The binder covered a surface of the Bacteroides addiction module toxin RelE where an exposed strand runs beside a helix, with hydrophobic side chains between them and charged ones around the rim. All structures and binding outcomes here were computed, and none was checked by experiment.

Target sequence: MVREAVKFQFSDDFKVAFKRLLKKYRTLKQDLLKVMDEIQESPSEVGVPLFATVRKMRMAISAKGRGKSGSARLILSLYQQEGIVFFLFIYDKNEMENVSDEFIKEILKDMEDAEN

The starting design, a 79-residue minibinder: NNGEIEMAILMLLNATKGVLVKEVEVEYEDKKKILEELIKLAKIAKEIAKKGERPSIYMEFPNGNIHAIDWRELLKQAQ

In the starting model, the binder's fourth strand paired with the target's strand, I66 and A68 making backbone hydrogen bonds to target F8 and V6. Other parts of the binder's sheet lay against the helix carrying target K29, L33, M36 and D37.

## Trial 1: M11Y, R54K, H67L

This variant was built from the starting design and was predicted to be the stronger binder. On the first strand, Y11 kept methionine's contact with target L33 and also reached K29. In a loop, R54 had formed a salt bridge with target D37, whereas K54 bridged both D37 and E41. On the fourth strand, H67 had rested on target K7, while L67 only grazed that stretch. No single mutation could be credited, and all three were carried forward.

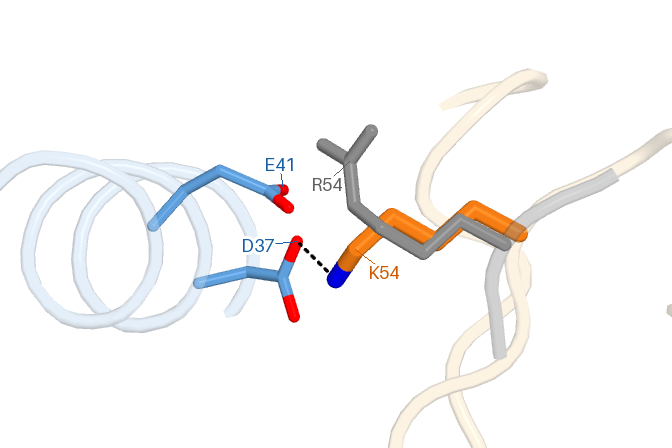
R54K beside target D37 and E41, with the old side chain gray, the new one orange and target residues blue. Throughout, dashed lines are the polar contacts of just the one model drawn; the description keeps to bonds found in a majority of the models.

## Trial 2: A15K, G18F, N63D

Consider A15K, G18F and N63D: together they badly hurt predicted binding and were dropped. Loop residue A15 had touched target D37 and made a backbone hydrogen bond to K34, while binder G18 and N63 had only brushed the target. The variant could not be placed reliably, so crowding by lysine and phenylalanine was only a guess at the cause.

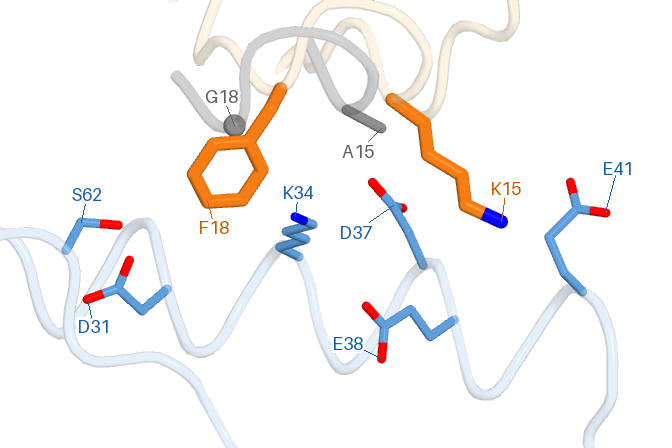
A15K and G18F near target D31, K34 and D37.

## Trial 3: G18N

G18N was expected to improve binding and was kept. This second-strand glycine had barely reached target Q30 and K34. Asparagine made a backbone hydrogen bond to target Q30 and hydrogen bonds to D31 and S62, although binder L20 lost its own bond to Q30. A small polar side chain plausibly suited this polar rim.

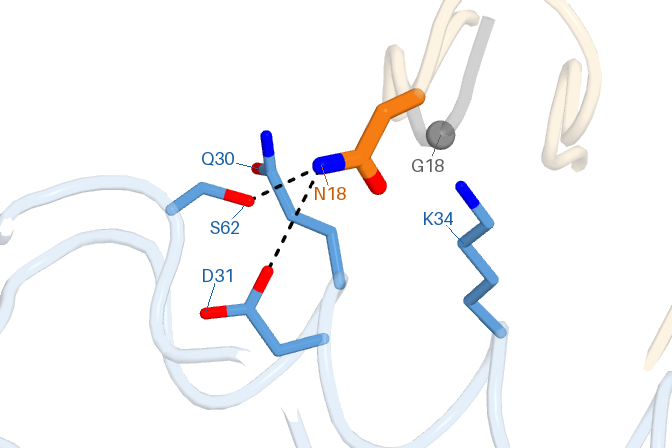
G18N among target Q30, D31, K34 and S62.

## Trial 4: N65D

Built from the best design so far, the N65D variant was the stronger binder in the prediction and took its place. On the fourth strand, N65 had simply leaned on target Q9. Aspartate hydrogen-bonded to Q9 and also touched target K7, whose positive charge probably favored an acidic neighbor.

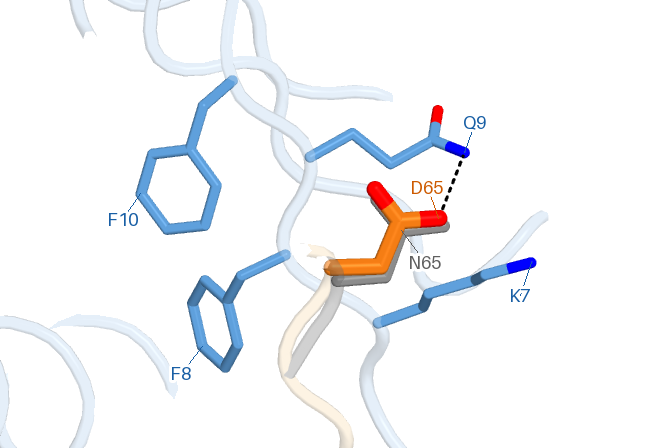
N65D along target K7, F8, Q9 and F10.

## Trial 5: L13R

Next came L13R, which helped modelled binding and was retained. On the first strand, leucine had lain against target L33 and K34. Arginine still covered L33, and added a hydrogen bond to target Q30 and a salt bridge to D37. Nearby contacts shifted both ways, but the likely advantage was a hydrocarbon stem for packing combined with a charged tip for the polar neighbors.

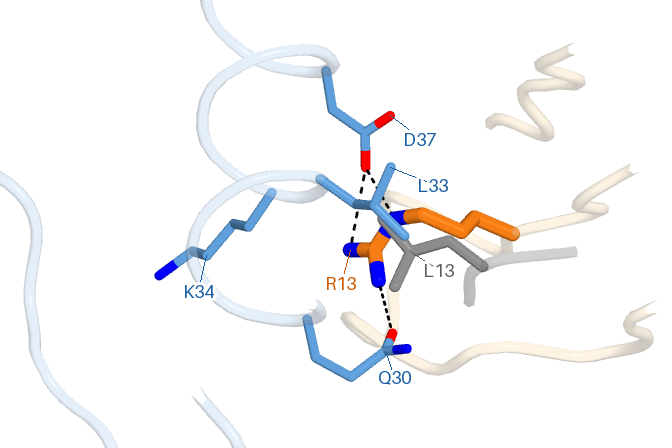
L13R against target Q30, L33, K34 and D37.

## Trial 6: S56V

S56V was expected to leave binding about as it was, and was not kept. On the third strand, serine's hydrogen bond to target D37 gave way to valine packing against Q40. Binder Y58 gained contact with target L33 but lost F8 and its bond to Q40, and binder R13 lost its bond to Q30. The gains and losses may have cancelled.

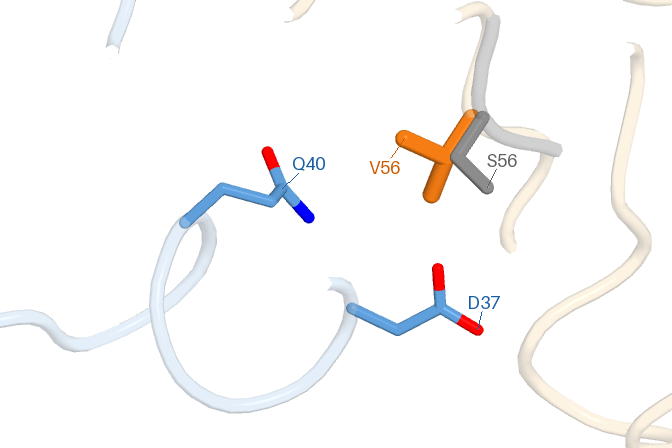
S56V beside target D37 and Q40.

## Trial 7: E60I

The E60I variant, made from the best design so far, was predicted to be the weaker binder and was discarded. Glutamate on the third strand had formed a salt bridge with target K29, while isoleucine found no lasting partner. Losing that charge pair was the likely cost.

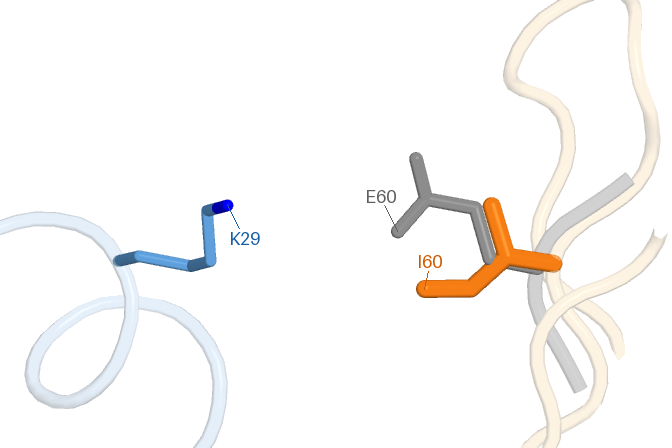
E60I near target K29.

## Trial 8: N18D, I48L, L67H

Take N18D, I48L and L67H together: they sharply reduced predicted binding and were rejected. N18 had by now settled against target K34, and D18 added a salt bridge to it. H67 kept leucine's contact with target K7 and hydrogen-bonded to E4. Position 48, in the binder's helix, had no steady target contact with either side chain. Binder R13 lost its bond to target Q30, but the contacts did not explain so large a drop.

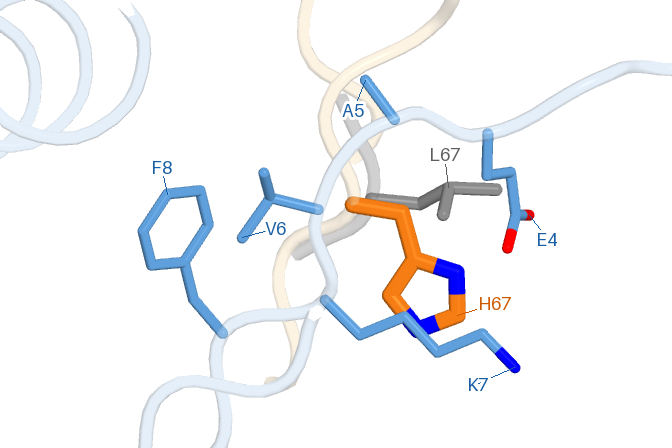
L67H alongside target E4 through F8.

## Trial 9: N63S

N63S was predicted to make little difference to binding, so asparagine stayed. Both residues hydrogen-bonded from this loop to target K15 through the backbone, which probably explained the tolerance for a different small polar side chain.

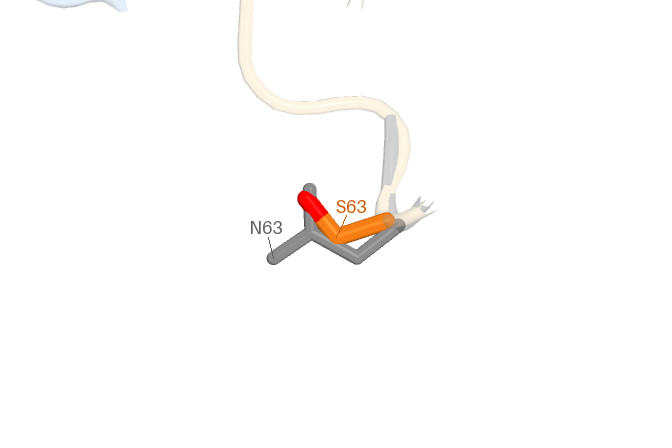
N63S, with no target residue close enough to be drawn.

## Trial 10: D65Y, L67Y, A68N

Adding these mutations to the best design so far gave a far weaker predicted binder, which was set aside. In the parent model, D65 formed a salt bridge with target K7, L67 touched the same lysine, and A68 paired with target V6 while nestling against Q40. No dependable bound arrangement emerged for the variant. Enlarging three side chains on the pairing strand may have disrupted its fit.

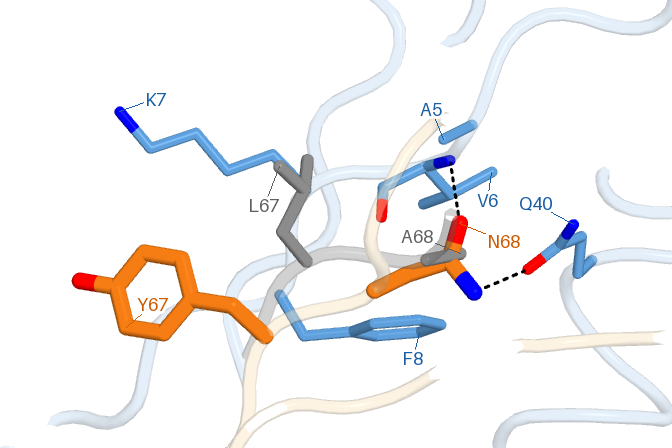
A68N and L67Y near target V6, K7 and Q40.

## Trial 11: L20T

As for L20T, it did not appreciably change computed binding and was not adopted. On the second strand, leucine's packing against target Q30 became a hydrogen bond from threonine. Binder R13 lost its bond to that glutamine, while binder S56 gained one to target Q40, apparently an even trade.

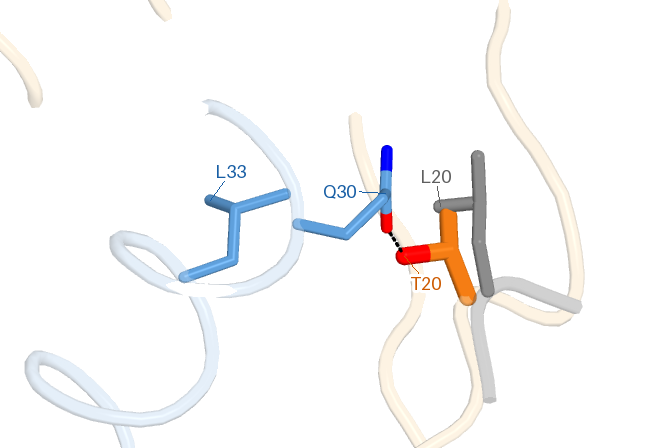
L20T beside target Q30 and L33.

## Trial 12: S56Q, E60W, D65W

This trio was expected to weaken binding greatly and was dropped. Q56 touched target D37 and Q40 but lacked serine's hydrogen bond. W60 lost the salt bridge to target K29 and made no stable contact. W65 spread across target K7, F8, Q9, I84 and F86 but gave up the bridge to K7. The extra packing seemingly could not repay the lost polar interactions, though no one mutation could be blamed.

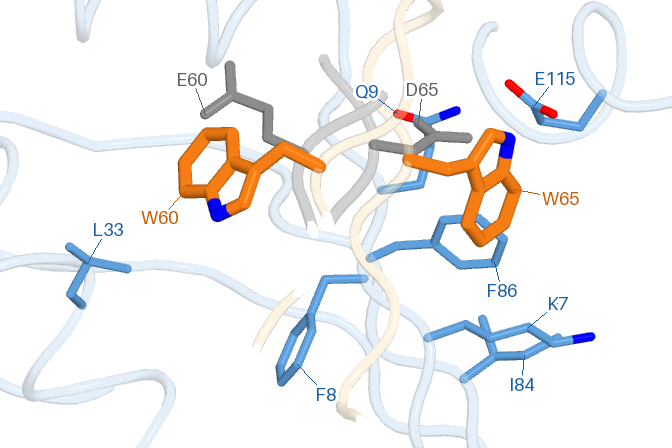
D65W and E60W with target K7, Q9, L33, I84 and F86.

## Trial 13: R13P, K54R, D70M

This variant of the best design so far was modelled as a much weaker binder and went no further. R13 had engaged target Q30, L33 and D37, K54 had paired with target E41, and loop residue D70 had no regular partner. The variant's placement was too uncertain to read contacts from. Proline was a reasonable suspect, since it removes arginine's charge and lacks the backbone NH used in sheets, but it was not tested alone.

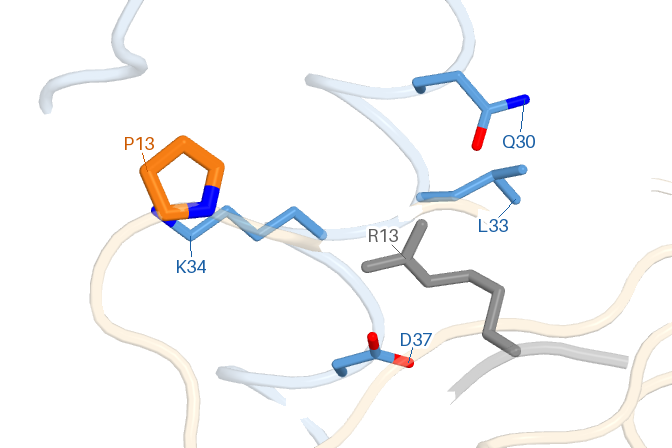
R13P, laid onto the earlier design's pose, near target Q30, L33, K34 and D37.

## Trial 14: L67H

Now for L67H by itself: it left predicted binding essentially unchanged, and leucine stayed. Either side chain rested on target K7. This suggested that position 67 alone had driven neither the gain in trial 1 nor the loss in trial 8.

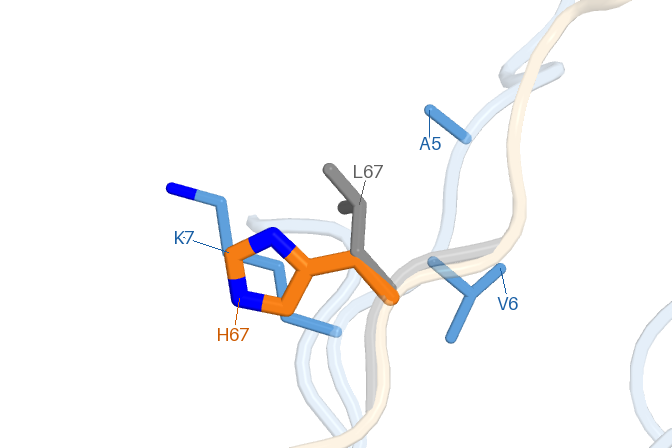
L67H beside target A5, V6 and K7.

## Trial 15: K54R, S56V, L67H

These mutations were expected to leave binding about level and were not carried forward. R54 preserved lysine's salt bridge to target E41 and bonded to the backbone of D37. V56 lacked serine's bond to target D37, and H67 still touched target K7. That two of the trial 1 mutations could be reversed here hinted, without proof, that M11Y had mattered most.

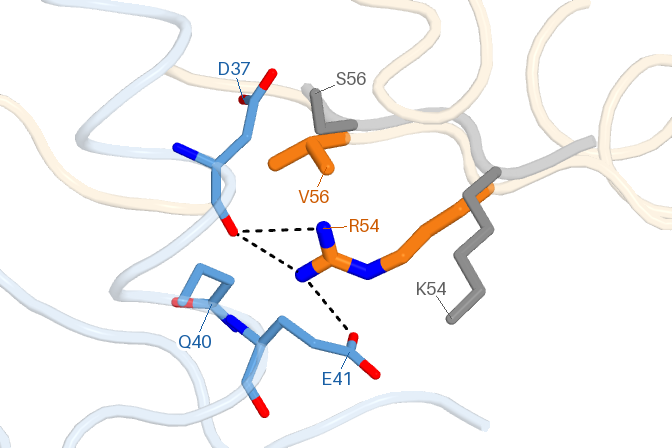
K54R and S56V facing target D37, Q40 and E41.

## Trial 16: I66E

The I66E variant was built from the best design so far, proved far weaker in the prediction, and was rejected. Isoleucine had packed against target F8, F10 and M36. Glutamate kept the strand pairing and even formed a salt bridge with target K29, but lost F10. Putting a carboxylate into this hydrophobic patch probably cost more in lost hydration than the bridge returned.

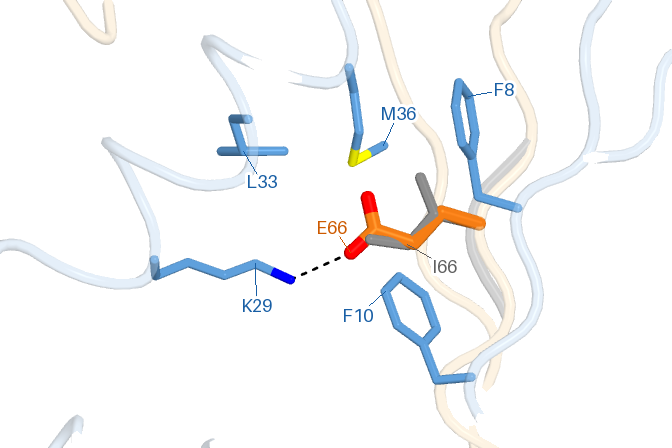
I66E among target F8, F10, K29, L33 and M36.

## What this target wants

The best design overall came from trial 5 and carried M11Y, L13R, G18N, R54K, N65D and H67L. It was predicted to bind far better than the start, with a confidently modelled interface.

Final sequence: NNGEIEMAILYLRNATKNVLVKEVEVEYEDKKKILEELIKLAKIAKEIAKKGEKPSIYMEFPNGDILAIDWRELLKQAQ

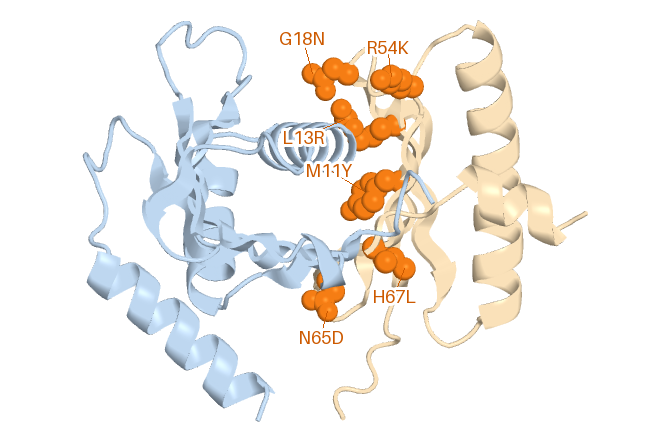
The whole final complex, with the target pale blue, the binder pale orange and side chains that differ from the start as orange spheres.

The predictions favored a binder strand paired with target F8 and V6 through positions 66 and 68, with a hydrophobic side chain at 66 against target F8, F10 and M36. Binder Y58, never varied, shared that patch and hydrogen-bonded to target D37 and Q40, while binder Y11 covered target L33.

Around this core, they favored complementary charges: arginine at binder position 13 for target D37, glutamate at 60 for K29, aspartate at 65 for K7, and lysine or arginine at 54 for E41. Asparagine was preferred to glycine at binder position 18, while positions 20, 56, 63 and 67 tolerated the modest single swaps tried.

The clearest things to avoid were a negative charge at binder position 66 and a hydrophobic replacement for E60. Proline in the first strand, and bulky residues at 15 and 18 or along the pairing strand, also looked unfavorable, though they were tried only in combinations.